# Design review: a three-helix minibinder against a TF-B3 domain-containing protein

The target is a TF-B3 domain-containing protein, possibly one domain of a longer chain.

Target sequence: MDAHHSRRDHILPTRFFKFILNTNLQKIKIPNKFTKIYGGGISNPVFLKPPDGTEWKVHWTKKNGEFWFEKGWKEFTENYSLYHGVLVMFKYEGTSHFDVNILDHSSLEIDYPSYHTCKEEQNLDHSVHESVRSPVPLASAQPSKKRKGEEATPTSLSMNWPRDPRAQVLAKKFVSKSHNPFFTKLIKPVNVVESSMSLPNMDGYFEKKNMNVTLEHGERSWKVKLLGSNNSACRRFSAGWCLFASESELQPGDVCIFELINREDVVFKVHVFKG

Starting binder sequence: DDDDFDDDDEFTFQKILVPVMIMFEQIKEEFDIDDDDDEEVLEEFMEKLEEIIEEGRKDGGPDDDIEKYIEEIEDVIEDMMNFVEKIAEKKERR

Folding the sequences together gives this model.
């Protein structure tokens, strides 16, 4: 087989994008433009592969000439807490695999939970509960800081979606000052106009049920409802978030570091860096 | 639990336009796209996106036709990314 020949003559598109809508959380149409080219060769099931290294088995069905992801799709959308307005890129890697990238409302790739909580420091292979003081969000930094090994510009868009470099710098700096678990958020327009904000699930630090947590900023505190999850990669601050954001004067472009300073009462100290 | 928490996220064309504009600018920076001809092609994609969004606004589309316009936007994004990939391949050929 001449792989050299197939690469040069293969100028056909290998990727497509889909917006997540409230109407396609349970099943989603594969674009006709894509399936006209590849529909005869797509295996069933297929595997969706986000950058966190997981694989998601998804079955498609064909109805009236249209292809739909169905069985397995709901589990994928729930695990990553996909919501209306999220953009997902699918890149076909042949027969049975799609590499996927999930972009939030601001077209920034989401922080995949297993990487955002500094999973590389779990090389110690011990209970995370005791040594969570070093959760470096290097997973969120890796795609944009691969300068050494791939010093030339990336040749594939699916590998290096843009991430906010300021949040990465601040997160690195914060690691040297605190051993508490934390996550970082670039405040986007949606975070200041909507009643909720997504955050990593932070598995193992608190229960997955609905609960009230405390956000501290400066000398004040706010009670905020944290919605429970069903093995979702993300959770959401809900009731109380808008009040916190408004009274803390959060603006789009601000970077917040949410430091878990009390695990039992679930208290986050919020460090705000104005943009 | 509270209705405010679950149903406040509704689709609007503005929620699509801003992320796409941000993505477009980030792609130009990431791939160092500064050739005048290449930038003009990317601007043509942006103009096409703006036209689709404006048509969607004129229909006042609550729900029926919104998926059609979203599919058109998705197609333009795909075409733009394929173009950027070809630019990246040309730079490797040097």
């Amino acid at each position: 087989m001449d792989a050299h020949h197939s690469r040069r003559d293969h100028i056909l598109p290998t990727r497509f994008f889909k917006f997540i809508l409230n109407t396609n959380l349970q099943k989603i149409k594969i674009p006709n433009k894509f399936t006209k080219i590849y529909g005869g060769g797509i295996s069933n099931p297929v595997f969706l592969k986000p950058p966190d290294g997981t694989e998601w088995k998804v079955h498609w069905t064909k109805k009236n000439g249209e292809f739909w992801f169905e069985k397995g799709w709901k589990e994928f959308t729930e695990n990553y807490s996909l919501y209306h307005g999220v953009l997902v890129m699918f890149k076909y890697e042949g027969t049975s695999h799609f590499d996927v990238n999930i972009l939030d409302h601001s077209s920034l790739e989401i922080d995949y939970p297993s990487y955002h909580t500094c999973k590389e420091e779990q090389n110690l292979d011990h209970s995370v509960h005791e040594s969570v003081r070093s959760p470096v969000p290097l997973a969120s930094a890796q795609p944009s800081k691969k300068r050494k090994g791939e010093e030339a510009t990336p040749t594939s868009l699916s590998m290096n979606w843009p991430r906010d470099p300021r949040a990465q710098v601040l997160a690195k700096k914060f690691v040297s000052k605190s051993h508490n678990p934390f996550f970082t958020k670039l405040i986007k327009p949606v975070n200041v106009v909507e009643s909720s904000m997504s955050l990593p699930n932070m598995d193992g630090y608190f229960e997955k049920k609905n609960m009230n947590v405390t956000l501290e900023h400066g000398e004040r505190s706010w009670k905020v409802k944290l919605l429970g999850s069903n093995n979702s990669a993300c959770r959401r601050f809900s009731a109380g978030w808008c009040l916190f954001a408004s009274e803390s004067e959060l603006q789009p472009g601000d970077v917040c570091i949410f430091e878990l300073i009390n695990r039992e009462d679930v208290v986050f100290k919020v460090h705000v860096f104005k943009g | 639990d509270d209705d405010d928490f679950d149903d406040d996220d509704e689709f609007t064309f503005q929620k699509i336009l801003v992320p796409v504009m941000i993505m477009f600018e980030q792609i130009k920076e990431e791939f160092d796209i500064d050739d005048d001809d290449d930038e003009e092609v990317l601007e043509e994609f942006m103009e096409k996106l703006e036209e689709i969004i404006e048509e969607g606004r004129k229909d006042g589309g609550p729900d029926d036709d919104i998926e059609k316009y979203i599919e058109e936007i998705e197609d333009v994004i795909e075409d733009m990314m394929n173009f950027v990939e070809k630019i990246a391949e040309k730079k490797e050929r040097r």

The structures and the effects described here are computed, not measured, and real binding may differ.

## 1. K15A and E74Q

K15A with E74Q in the binder was predicted to weaken binding to the target severely, so the starting design remained the parent. K15, on helix 1, had only grazed target H105. E74, on helix 3, was far busier: it lay against target F17, K18 and F19, formed a salt bridge with K18, and its side chain hydrogen-bonded to the backbone of F19. The variant had no reliable predicted placement on the target, so no new contacts can be described for either residue. Glutamine is close to glutamate in size but carries no charge, so losing the pairing with K18 probably hurt. The two changes were not separated, however, and K15A may have contributed.

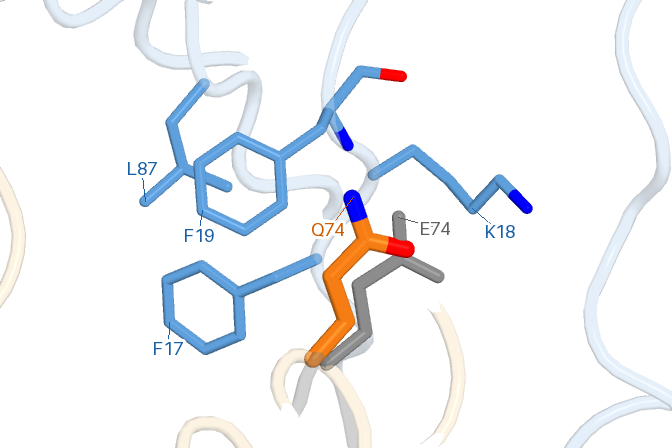
Close-up of E74Q on the earlier design's pose, with the old side chain in gray, the new one in orange and target residues F17, K18, F19 and L87 in blue. Dashes in these pictures mark polar contacts in a single prediction; a bond that most other predictions lack is treated as absent in the text.

## 2. K15I and K86Q

Here is the call for K15I with K86Q: predicted binding was up, by a large margin, and the variant became the new parent. At position 15 on helix 1, lysine's slight contact with target H105 gave way to isoleucine packing against target H84 and G85. At position 86 on helix 3, lysine had no lasting contact, and glutamine only brushed target H10 and I11. The binder also shifted on the target: N82 gained a hydrogen bond to target R15, while E67 lost its packing on target L21. A greasy side chain suits close packing better than a charged one, which may explain part of the gain, though K86Q was never tested apart from it.

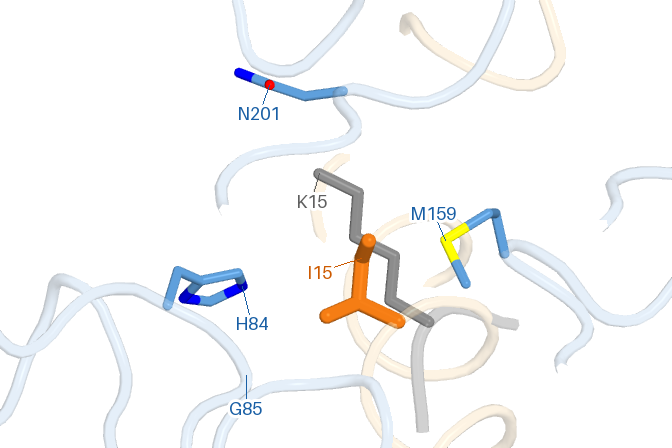
Close-up of K15I, with the old binder laid onto the new pose and target residues H84, G85, M159 and N201 drawn.

## 3. I16Q and E71R

When I16Q and E71R were applied to the new parent, contact with the target was predicted to weaken drastically, and the variant was dropped. I16, on helix 1, had packed on target F19. E71, on helix 3, had held a salt bridge with target K29. The prediction gave no dependable bound arrangement for the variant, so neither replacement has contacts to report. Both changes look unfavorable on simple grounds: glutamine puts a polar group where a greasy one met an aromatic ring, and arginine places positive charge near a lysine. Which of them mattered more cannot be told from this pair.

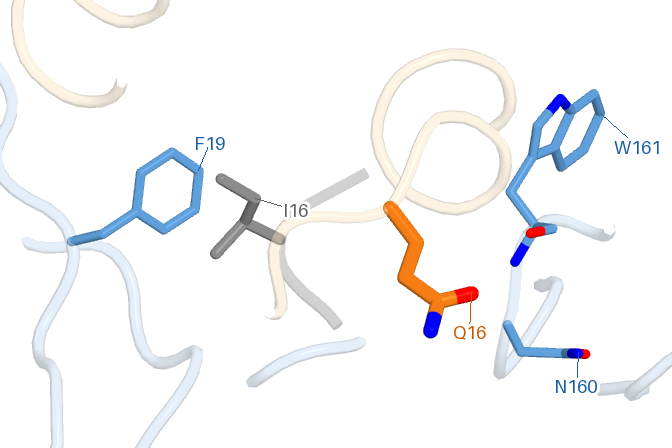
Close-up of I16Q on the earlier design's pose, with target residues F19, N160 and W161 drawn.

## 4. P19H

With P19H, the binder was expected to bind more tightly, a plain improvement, and this variant became the parent. P19, on helix 1, had packed on target H105, and its backbone had hydrogen-bonded to target S107. H19 reached much further. It packed on target F19, L87, L103, H105 and S107, and its side chain hydrogen-bonded to S107 and to the backbone of G85 and D104. The binder also settled into a different pose, so the gain need not come from this residue alone. Still, histidine is both aromatic and able to hydrogen-bond, which probably suits a site that mixes greasy and polar groups.

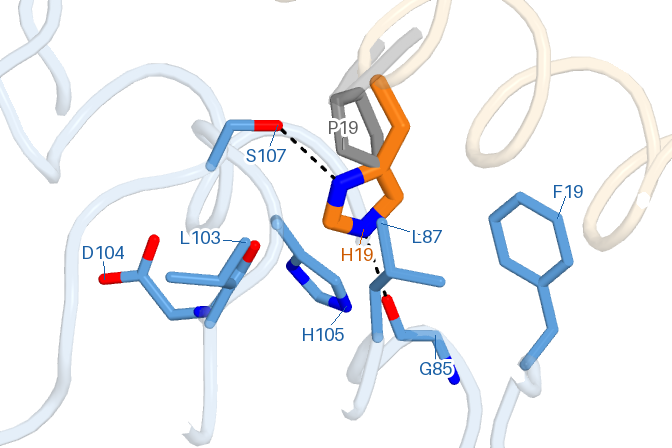
Close-up of P19H, with the old binder laid onto the new pose and target residues F19, G85, L87, L103, D104, H105 and S107 drawn.

## 5. D8R and Q26K

Basically, D8R with Q26K pushed predicted binding nowhere, and the P19H design stayed the parent. Both positions are on helix 1. D8 had no lasting contact, and R8 only skimmed target A233. Q26 had lightly touched target S140, Q142, P143 and S144, whereas the K26 side chain hydrogen-bonded to the backbone of target S107. The pose shifted as well. One new hydrogen bond in exchange for several loose contacts may simply have balanced out.

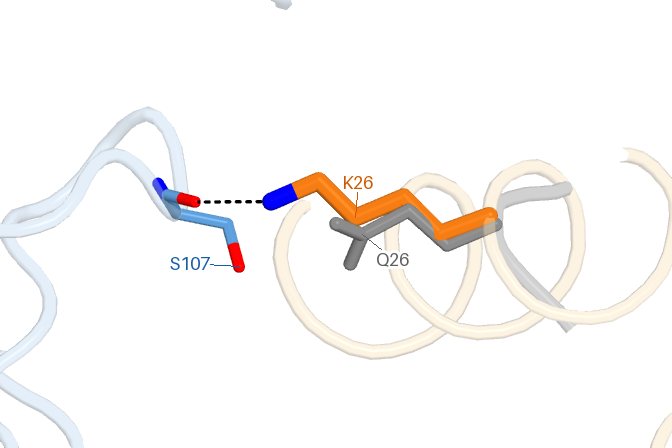
Close-up of Q26K, with the old binder laid onto the new pose and target residue S107 drawn.

## 6. I70P and E78D

With I70P and E78D, the predicted hold of the binder on the target loosened badly, and the parent was kept. Both residues are on helix 3. I70 had packed on target F19 and L21, and P70 kept no lasting contact there. E78 had loosely touched target P13, R15, F16 and K33, and D78 lost even that. The binder took up a different pose. Proline is a poor fit inside a helix, so I70P is the likelier culprit, but this pair alone does not prove it.

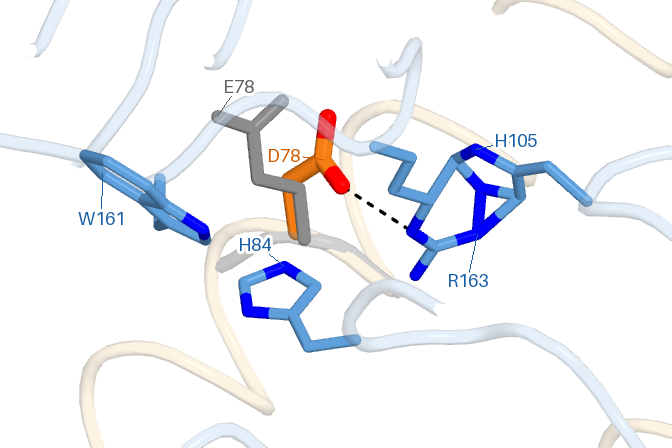
Close-up of E78D, with the old binder laid onto the new pose and target residues H84, H105, W161 and R163 drawn.

## 7. M23F

M23F in the binder was predicted to leave binding to the target about as it was, so the parent did not change. M23, on helix 1, had made only light contact with target L87. F23 packed on target F17 and W161, after a shift in pose. On paper that is a richer set of contacts, with aromatic meeting aromatic, yet the prediction showed no clear benefit. The local contacts do not explain why.

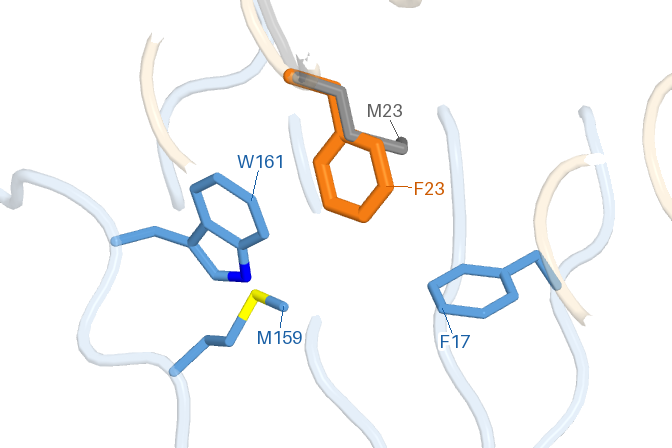
Close-up of M23F, with the old binder laid onto the new pose and target residues F17, M159 and W161 drawn.

## 8. D7Q and F31M

Here is the call for D7Q with F31M: predicted binding was flat, and the parent was retained. D7, near the start of helix 1, had no lasting contact with the target, and neither did Q7. F31, in the loop after helix 1, had packed on target P137, a contact that M31 did not keep. The pose shifted too. Since losing the P137 contact brought no clear penalty, that contact probably contributed little.

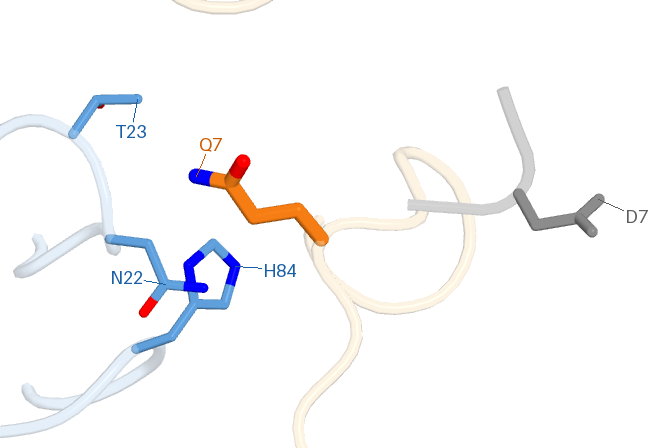
Close-up of D7Q, with the old binder laid onto the new pose and target residues N22, T23 and H84 drawn.

## 9. I16V and I77L

When I16V and I77L were applied, contact with the target was predicted to strengthen, a plain gain that made this variant the parent. V16, on helix 1, packed on target F19 just as I16 had. L77, on helix 3, kept I77's packing on target F17 and F19. With a shift in pose, V18 came to pack on target S106 and I73 on target F19, while I70 gave up its contact with target L21. Both changes swapped one greasy side chain for another, so the benefit may lie in a better overall fit; the pair does not show which change supplied it.

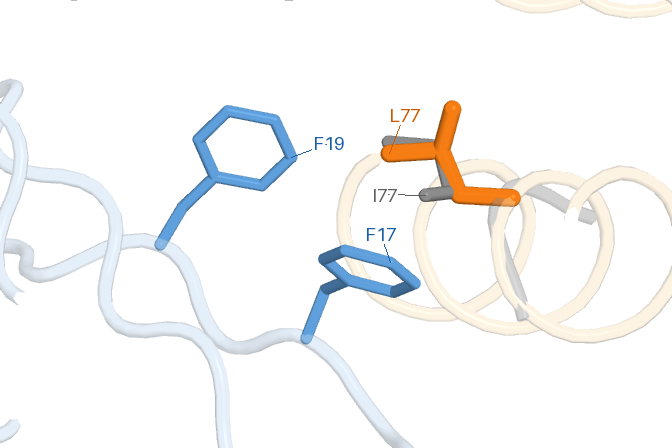
Close-up of I77L, with the old binder laid onto the new pose and target residues F17 and F19 drawn.

## 10. I73M and L77Y

With I73M and L77Y, the binder was expected to bind far less tightly, and the parent stood. Both positions are on helix 3. I73 had packed on target F19, but M73 found no lasting contact. L77 had packed on target F17 and F19; Y77 kept F17, picked up target L87 and lost F19. The shifted pose also cost V18 its packing on target S106, M23 its packing on F17 and N82 its packing on target P13. Tyrosine is bulkier than leucine and carries a polar group, so it may have fitted this greasy patch poorly, though I73M shares the blame.

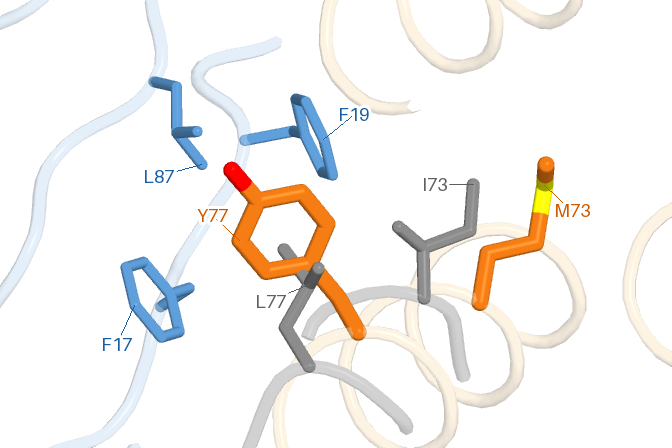
Close-up of I73M and L77Y, with target residues F17, F19 and L87 drawn.

## 11. D4Q and H19Y

Basically, D4Q with H19Y pushed predicted binding sharply downward, and the parent was kept. D4, in the loop before helix 1, had packed on target K188 and formed a salt bridge with it; Q4 had no lasting contact. H19, on helix 1, had packed on target F19, L87, L103 and S107, with side-chain hydrogen bonds to S107 and to the backbone of G85 and D104. Y19 still packed on L87, L103 and S107, but lost F19 and all those hydrogen bonds, in a different pose. Losing polar contacts at both positions probably hurt, though their separate shares are unknown.

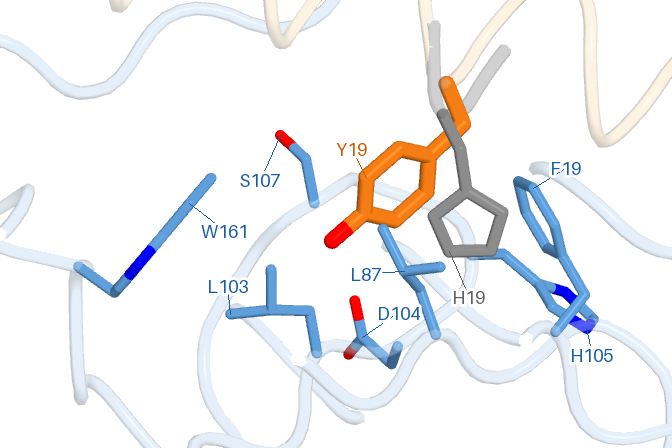
Close-up of H19Y, with the old binder laid onto the new pose and target residues F19, L87, L103, D104, H105, S107 and W161 drawn.

## 12. D8R

With D8R, the predicted hold of the binder on the target was essentially unchanged, and the parent remained. D8, on helix 1, had only brushed target A233, and R8 made no lasting contact at all, despite a small shift in pose. Even a full reversal of charge probably matters little where the side chain has no firm partner.

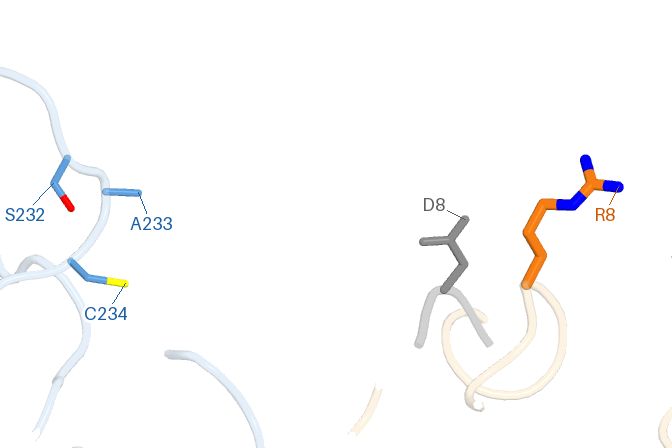
Close-up of D8R, with target residues S232, A233 and C234 drawn.

## 13. M81N and N82T

M81N with N82T in the binder was predicted to leave binding to the target much as before, so the parent held. Both residues are on helix 3. M81 had packed on target F17; N81 kept that contact and added target R15. N82 had packed on target P13, while T82 touched P13 and I11 only lightly. The pose shifted. A contact gained at one position may have offset one weakened at the next.

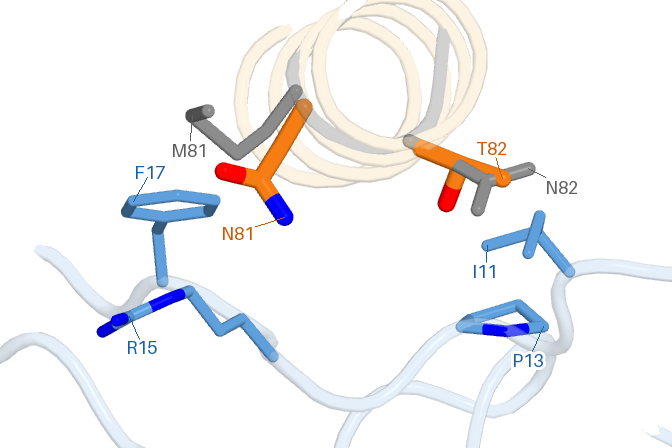
Close-up of M81N and N82T, with the old binder laid onto the new pose and target residues I11, P13, R15 and F17 drawn.

## 14. E71L and E78D

Here is the call for E71L with E78D: predicted binding was flat, and the parent was not replaced. On helix 3, E71 had formed a salt bridge with target K29, while L71 only grazed target K18. E78 had spread light contacts over target P13, R15, F16, F17, P31, K33 and F34. D78 instead packed on F16, and its side chain hydrogen-bonded to the backbone of F17. The pose was different. The firmer contacts at D78 may have made up for the lost salt bridge.

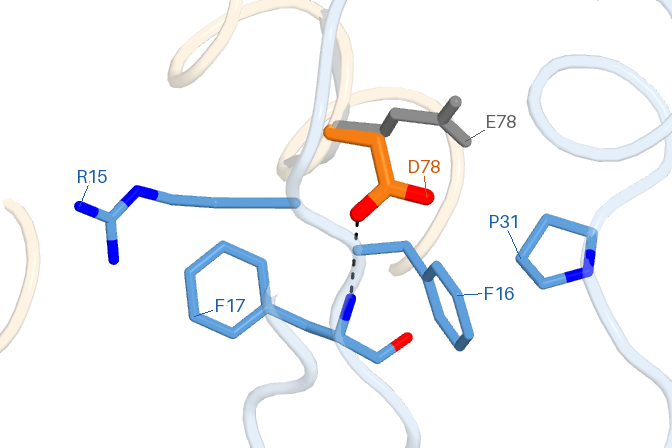
Close-up of E78D, with the old binder laid onto the new pose and target residues R15, F16, F17 and P31 drawn.

## What this target wants from a binder

The best design overall was the one carrying K15I, K86Q, P19H, I16V and I77L, predicted to bind far better than the starting design.

Final binder sequence: DDDDFDDDDEFTFQIVLVHVMIMFEQIKEEFDIDDDDDEEVLEEFMEKLEEIIEEGRKDGGPDDDIEKYIEEIEDVLEDMMNFVEQIAEKKERR

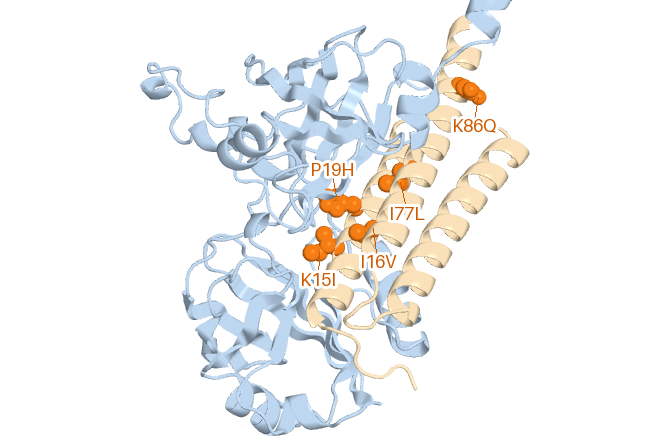
The whole final complex, with the target in pale blue, the binder in pale orange and the side chains that differ from the start as orange spheres.

The predictions favor a greasy face built around target F17 and F19. Binder positions 16, 70, 73 and 77 serve it, and they call for compact, greasy side chains: valine at 16, isoleucine at 70 and 73, leucine at 77. Glutamine at 16, proline at 70, and methionine at 73 with tyrosine at 77 all appeared in variants that fell badly, though always in pairs. Proline at 70 is the most suspect, because its partner change, E78D, was tolerated later in another background. Isoleucine at 15, packing on target G85 and H105 in the final design, also looks worth keeping.

Position 19 wants a side chain that can both pack and hydrogen-bond. Histidine improved on proline by itself, while tyrosine failed in company with D4Q. Around the edge, the predictions favor acidic residues facing the target's basic ones: E74 with K18, and D4 with K188. Neutralizing either came with a large predicted loss, but never in isolation. The E71 pairing with K29 seems less essential, since leucine there was tolerated alongside E78D; arginine there remains a risk.

Positions 8 and 23 look forgiving, as single changes there made little predicted difference, and 81 and 82 tolerated a joint change. They are reasonable places to adjust other properties, while the greasy face, H19 and the acidic partners are best left alone or changed one at a time.